The target is a DNA-packaging protein.

Target sequence: MITAEQLRKKMRISHAHMDDDITDNMDVARLDMGRVGIDPDRDDALTDKAVELYCKAQFDYLGKGEQFLQHYERLRDAMSMAGEYKCAGK

Starting nanobody, numbered sequentially along the chain: QVQLVESGGGLVQAGGSLRLSCAASGSIFSKNAMGWYRQAPGKQRELVAAITSLGIIVYADSVKGRFTLSRDNAKNTVYLQMNSLKPEDTAVYYCNVKSKRSYWGQGTQVTVSS

Backbone model:
């Protein structure tokens, strides 16, 4: 599972003052994946990448926030259609 | 140990309202996202609403405008106000706390009759 510290470094933020906001946006990304039917307990490289893209979108990384959001949405939607990422009919 | 106690479910006529409560025990409540999932027979469990520790709320598209999630940190409790209930809202509603892993309540039945 990607951490707020790892994601802060990927966004080139040199201080920890934003770590609560980063953590909250990471939680929003995982909840938004859950909204479209992705298993809330799924934790792998693709879900970590989706979290990274979402946070880069929200923080407008390199001024390309809209592009990162589009990439997030494409990845999220692809995962939602893959059987291995769906919630089991528990 | 984290324990989640749901209450407030029941039978209600379409157009009616219910308020669900989930009280969390332990120290995990204030640092974690909390919310509600639901599962109808033969369907996948789906997100209804959740709130992050800083107060950002995500709603399922099917409940926006009808359901309101709120958080009372002093009581370690989240509330789901469900208005304008429809038969399609009939499900078992599960409280969830997400930290490194998910914790789930036992579930409370909500039944909406026409």
């Amino acid at each position: 599972m990607i951490t707020a510290e790892q994601l802060r470094k990927k966004m080139r933020i040199s201080h920890a003052h934003m770590d609560d906001d980063i953590t909250d946006n990471m939680d929003v990304a995982r909840l938004d994946m859950g909204r479209v039917g992705i298993d809330p307990d799924r934790d792998d490289a693709l879900t970590d990448k989706a979290v990274e893209l979402y946070c880069k979108a929200q923080f407008d990384y390199l001024g390309k926030g809209e592009q990162f959001l589009q990439h997030y949405e494409r990845l999220r939607d692809a995962m939602s259609m893959a059987g291995e990422y769906k919630c089991a009919g528990k | 140990q984290v324990q989640l106690v749901e209450s407030g479910g029941g039978l209600v006529q379409a157009g009616g309202s219910l308020r669900l409560s989930c009280a969390a025990s332990g120290s995990i409540f204030s640092k974690n996202a909390m919310g509600w999932y639901r599962q109808a027979p033969g369907k996948q469990r789906e997100l209804v609403a959740a709130i992050t520790s800083l107060g950002i709320i995500v709603y399922a598209d099917s409940v926006k405008g009808r359901f309101t999630l709120s958080r009372d940190n002093a009581k370690n409790t989240v509330y789901l106000q469900m208005n304008s209930l429809k038969p399609e809202d009939t499900a078992v509603y599960y409280c969830n706390v997400k930290s490194k892993r998910s914790y789930w309540g036992q579930g409370t039945q909500v039944t909406v009759s026409s």

All structures and binding effects described here come from prediction rather than measurement.

## Mutant 1: CDR2 and position 98

With T52K, S53I and L54H in CDR2 and K98V in CDR3, predicted affinity was far lower, and the complex could not be modelled reliably. The original CDR2 residues had all hydrogen-bonded to target D24, and K98 to the backbone of target P40. Disturbing both anchors may have been too much, though no single mutation could be blamed.

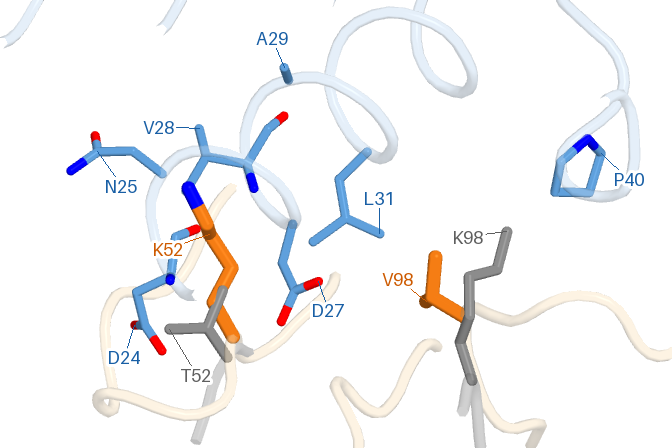
T52K and K98V overlaid on the earlier pose near target D24, L31 and P40, with old side chains gray, new ones orange and target residues blue. Each close-up shows one of several predicted models, with close polar atoms joined by dashes; the text follows the consensus of the predictions, so the two can differ.

## Mutant 2: position 99

S99P in CDR3 left computed binding essentially unchanged. Neither serine nor proline kept a steady contact with the target, and the mutation was not retained.

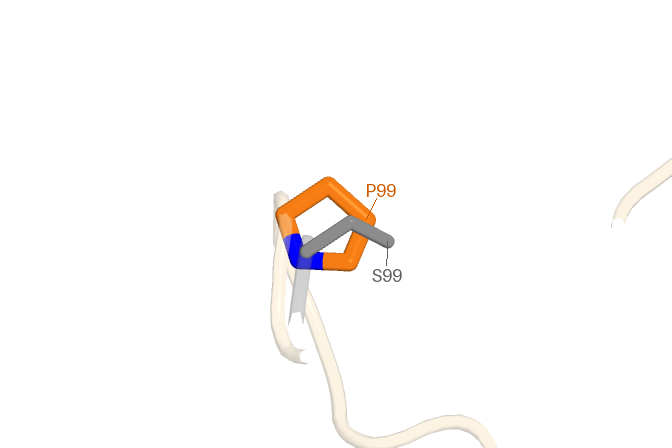
S99P, with no target residue near enough to be drawn.

## Mutant 3: position 102

The modelled interface deteriorated sharply with S102G in CDR3, leaving no trustworthy pose. Glycine removed the hydroxyl of a serine that had hydrogen-bonded to target D41. The starting design may have depended on that link.

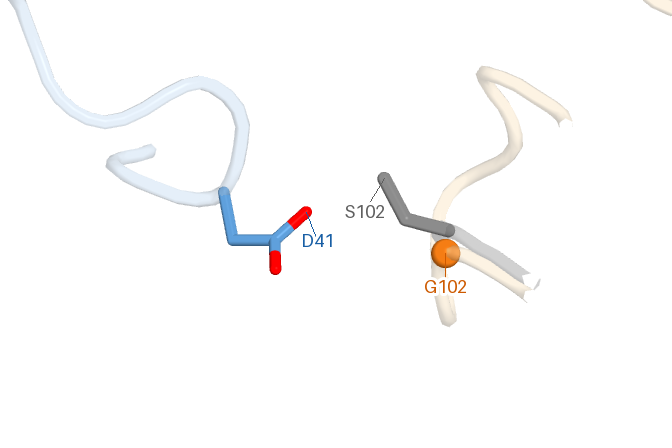
S102G overlaid on the earlier pose beside target D41.

## Mutant 4: position 53

S53K in CDR2 gave higher predicted affinity and became the current lead. Serine had hydrogen-bonded to target D24. Lysine formed a salt bridge and a backbone hydrogen bond with D24, and also hydrogen-bonded to target T23 and the backbone of D20. Its length and positive charge probably suited this acidic stretch of helix.

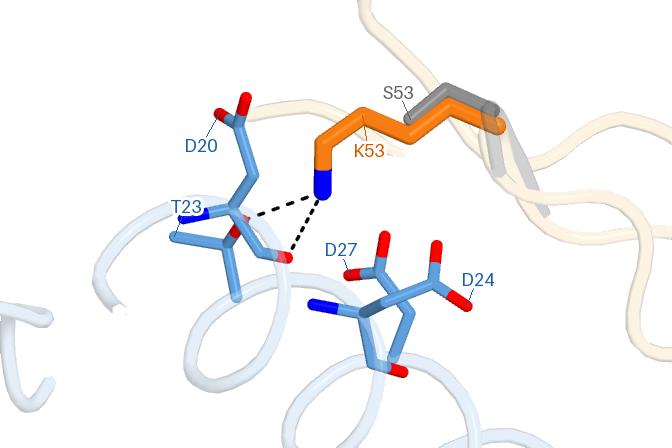
S53K with target D20, T23, D24 and D27.

## Mutant 5: position 33

Computed binding went down with A33G in CDR1. Alanine had rested against target D27, whereas glycine made no lasting contact. Binder L47 and V58 also lost touch with target R35, although binder D61 moved against it, and K53 lost its bond to the D20 backbone. Removing the methyl group seemed to loosen the surrounding fit.

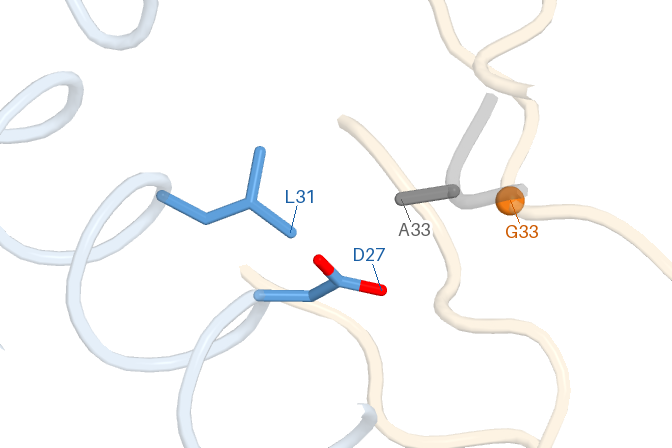
A33G near target D27 and L31.

## Mutant 6: CDR2 and CDR3

Combining I56T and V58I in CDR2 with K98R and S102G in CDR3 improved the modelled interface, and all four entered the current lead. T56 kept the contact with target V28, while the longer I58 reached V28 as well as L31 and R35. Lysine 98 had bonded to the target's P40 backbone. Arginine instead lay against L31 and formed salt bridges with D27 and D41, despite the like charge of nearby target R30. Binder K53 switched its salt bridge from D24 to D20.

G102 made no stable contact. R98 may have compensated by taking over D41, which would explain why S102G was now tolerated, but the individual contributions were not separated.

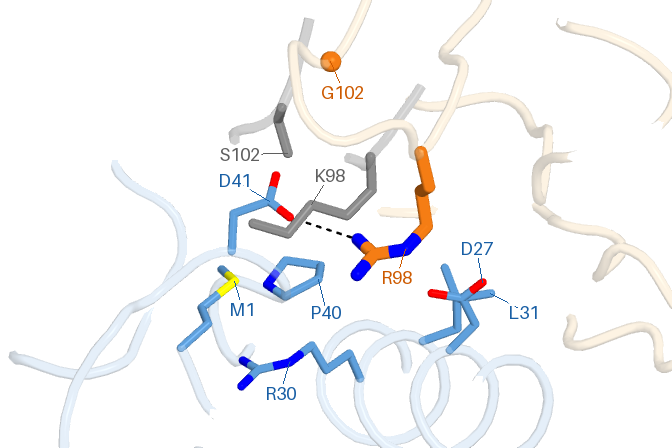
K98R and S102G with target D27, R30, L31, P40 and D41.

## Mutant 7: positions 54 and 58

L54Y and I58F in CDR2 made predicted affinity much lower. Tyrosine hydrogen-bonded to target D21 but lacked leucine's backbone bond to D24. Phenylalanine kept V28 and L31 while trading R35 for D32. Binder T52 lost its hydrogen bond to D24, K53 its salt bridge and T56 its contact with V28, suggesting that one or both rings displaced the loop.

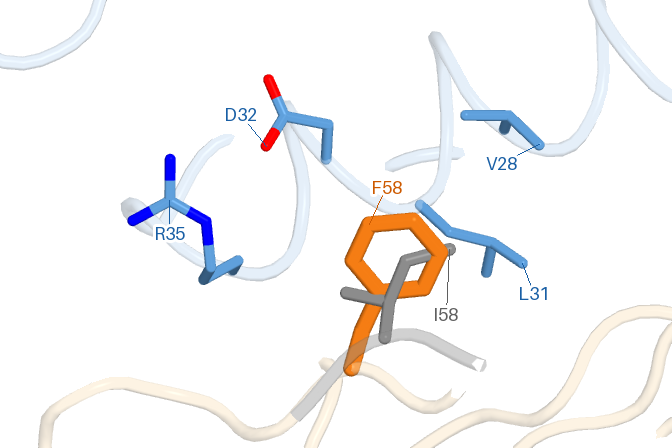
I58F among target V28, L31, D32 and R35.

## Mutant 8: position 54

Computed binding fell steeply with L54P. Proline still touched target D24, but it has no backbone NH to donate a hydrogen bond, and leucine's bond to D24 vanished. So did those from binder T52 and the K53 backbone. The loop's grip on this aspartate probably depended on its backbone geometry.

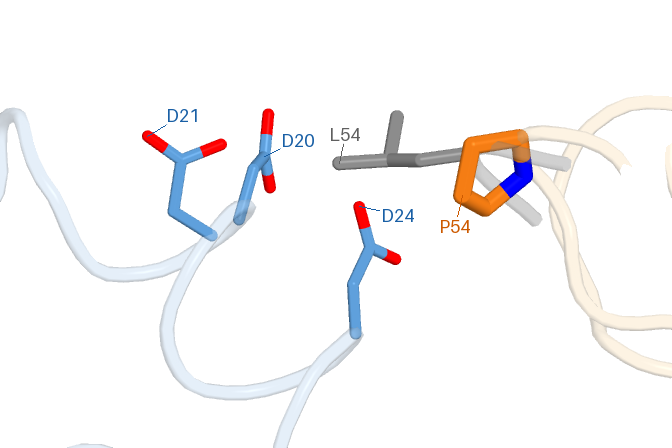
L54P beside target D20, D21 and D24.

## Mutant 9: positions 53 and 59

K53S with Y59P, both in CDR2, caused a large deterioration of the modelled interface. Serine only grazed target D24, giving up lysine's backbone bond there and its salt bridge to D20. Position 59 merely brushed target R35 before and after, but proline may have distorted the strand, since binder L47 and I58 lost hydrophobic contacts.

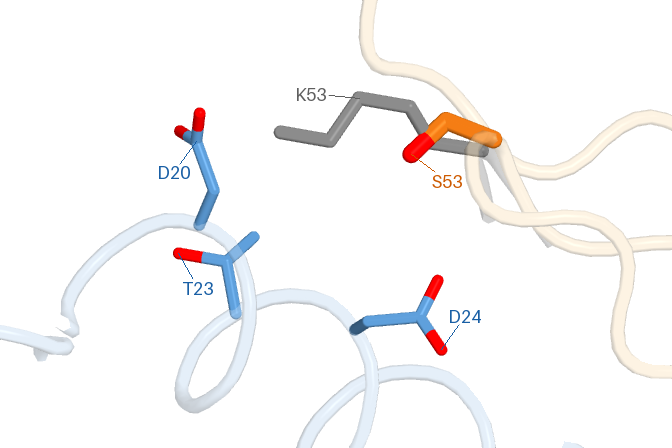
K53S near target D20, T23 and D24.

## Mutant 10: position 54

Predicted affinity stayed about level with L54F, which was not adopted. Phenylalanine preserved leucine's contacts with target D21 and D24, including the backbone hydrogen bond, and also touched D20. A ring could therefore fit here, and the backbone bond seemed to matter more than extra surface.

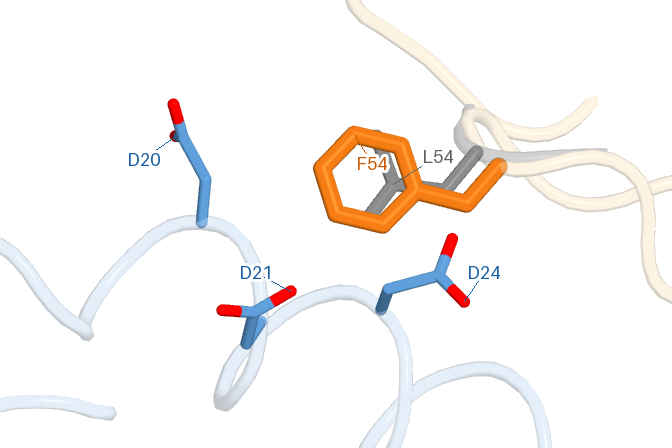
L54F with target D20, D21 and D24.

## Mutant 11: positions 54 and 56

L54I and T56D in CDR2 sent computed binding far down, and the pose became uncertain. Isoleucine branches close to the backbone and may have disturbed the bond to target D24. Aspartate put a negative charge where threonine had met hydrophobic V28, on an already acidic helix. Either could have been responsible.

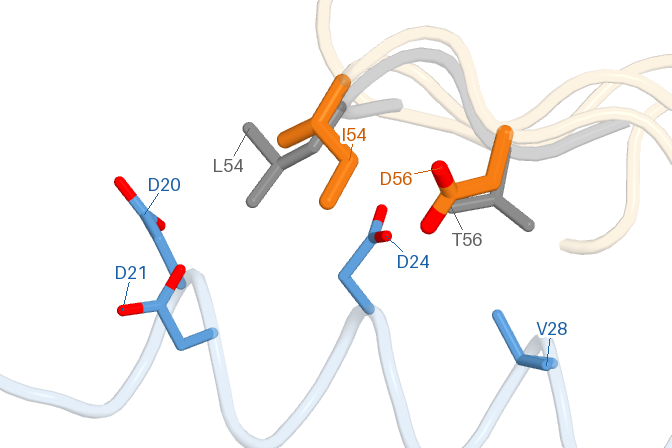
L54I and T56D overlaid on the earlier pose near target D20, D21, D24 and V28.

## Mutant 12: positions 33 and 99

Pairing A33G in CDR1 with S99P in CDR3 yielded higher predicted affinity, and both passed into the current lead. Glycine gave up alanine's contact with target D27, but P99 now lay against that residue, which serine had not. Binder T52 settled against D24 and D27, and binder D61 gained a backbone hydrogen bond with R35. Some contacts were lost, including the salt bridge from K53 to D20.

In earlier backgrounds, A33G alone had been unfavorable and S99P neutral. Glycine may have made room for proline, although the intervening mutations could also have mattered.

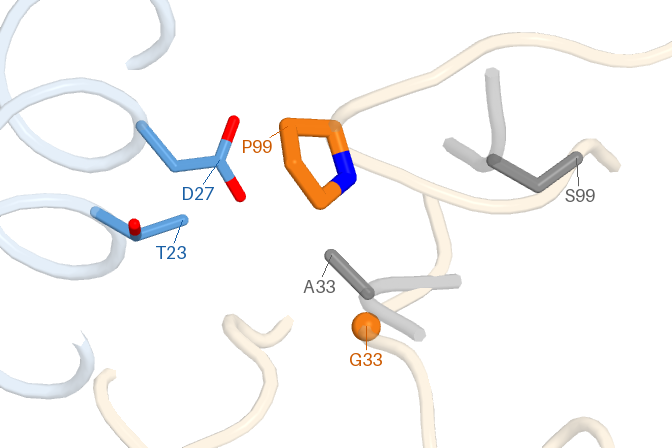
S99P and A33G near target T23 and D27, with the old binder overlaid on the new pose.

## Mutant 13: CDR2 and position 98

The modelled interface deteriorated badly with A50I, L54N and I58L in CDR2 plus R98L in CDR3, and no dependable pose emerged. Leucine could not reproduce arginine's salt bridges to target D27 and D41. Isoleucine may also have crowded target L31, which the small A50 had touched, while the other mutations altered residues meeting D24 and V28.

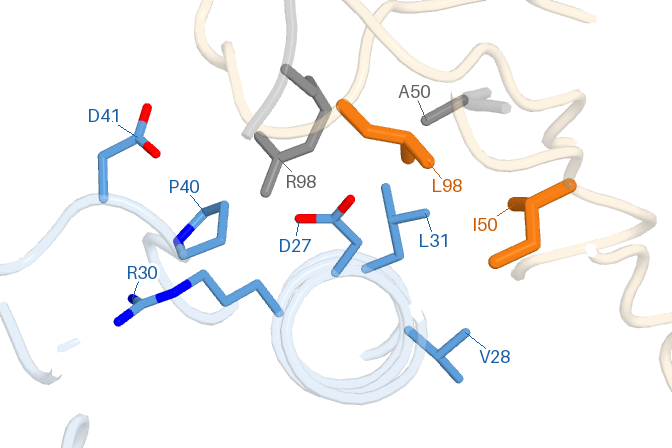
R98L and A50I with target D27, V28, L31 and D41.

## Mutant 14: earlier side chains

K53S, I58V, R98K and P99S restored four starting residues, and predicted affinity was far lower, with no reliable placement on the target. The replaced residues had engaged target D24, D27, V28, L31 and D41. Lysine kept the charge at 98 but may not have spanned D27 and D41 as arginine did, and G33 and G102 could not stand in.

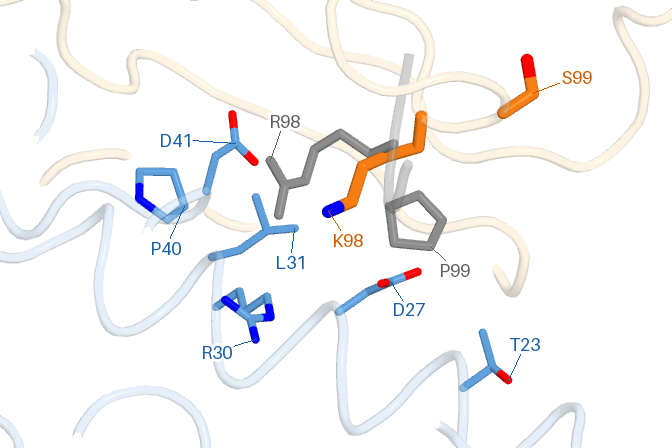
R98K and P99S near target D27, R30, L31 and D41.

## Mutant 15: along CDR2

Computed binding dropped greatly under A50E, K53R, T56L and I58L, leaving the pose unresolved. Glutamate placed a charge where alanine had met target L31, a plausible cause. The leucines also reshaped the surface facing V28, and arginine replaced a lysine whose backbone bonded to D24, so the cause remained uncertain.

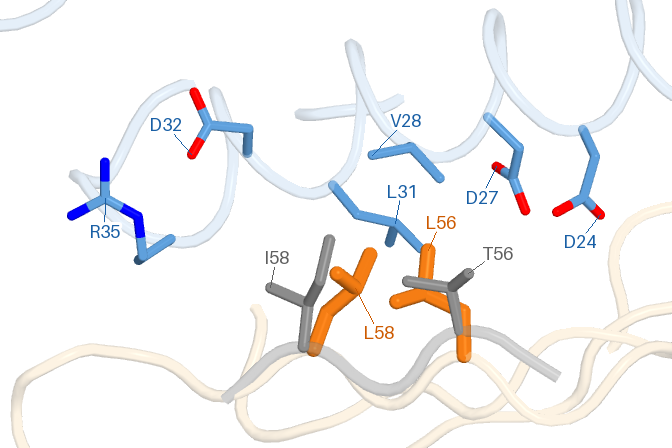
I58L and T56L overlaid on the earlier pose near target V28, L31 and R35.

## Mutant 16: CDR2 and position 101

With T52R, L54G and T56K in CDR2 and R101K in CDR3, predicted affinity was much lower and no convincing complex formed. The threonines had fitted against target D24, D27 and V28, L54 against D24, and R101 against D41. Positive charges might seem suited to an acidic helix, but long side chains may not have fitted the threonine sites, and glycine may have slackened the loop.

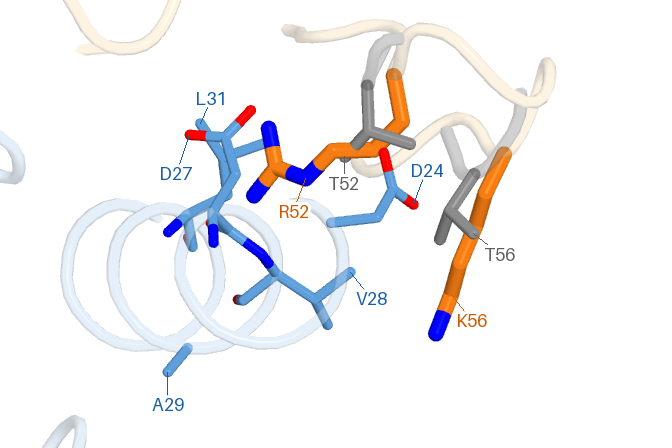
T52R and T56K overlaid on the earlier pose near target D24, D27, V28 and L31.

## Mutant 17: CDR2 and position 99

A50S, K53H and T56L in CDR2, together with P99T in CDR3, made the modelled interface deteriorate markedly. S50 still touched target L31 and L56 still touched V28, while H53 contacted D20 and hydrogen-bonded to D24. Threonine lost proline's contact with D27, but the contacts alone did not explain so large a decline.

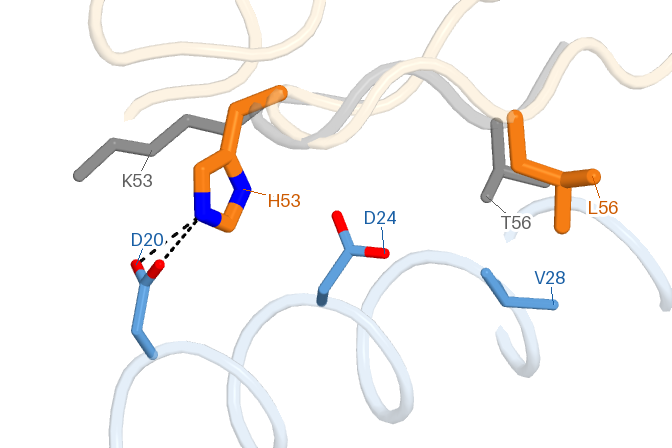
K53H and T56L with target D20, D24 and V28.

## The resulting design

Mutant 12 was the best overall, with a confidently modelled interface and far higher predicted affinity than the start. It carried A33G, S53K, I56T, V58I, K98R, S99P and S102G.

Final sequence: QVQLVESGGGLVQAGGSLRLSCAASGSIFSKNGMGWYRQAPGKQRELVAAITKLGTIIYADSVKGRFTLSRDNAKNTVYLQMNSLKPEDTAVYYCNVRPKRGYWGQGTQVTVSS

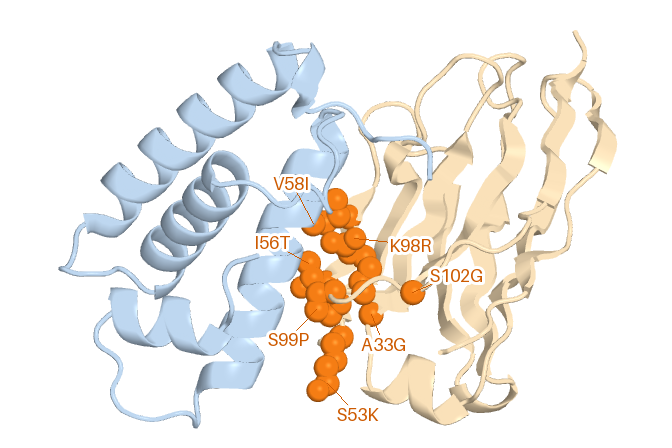
The final complex, with the target pale blue, the binder pale orange and side chains that differ from the start as orange spheres.

## What the predictions favor

The predictions favored a CDR2 loop that hydrogen-bonded to target D24 through T52 and the backbones of 53 and 54. Lysine was preferred at 53, and leucine or phenylalanine served at 54. Target V28 and L31 were covered by compact, uncharged residues: A50, T56, I58 and framework L47. In CDR3, the favored arrangement was R98 bridging target D27 and D41, with P99 against D27 and accompanied by G33. Framework D61 paired with target R35, while Q44, R45 and W104 met the target's tail at C87 and K90, though these were never varied.

The predictions argued against proline at 54, and against glycine at 33 or 102 without the accompanying mutations. Charges at 50, 52 or 56 and uncharged residues at 98 also looked unfavorable, with less certainty because they appeared only in combinations.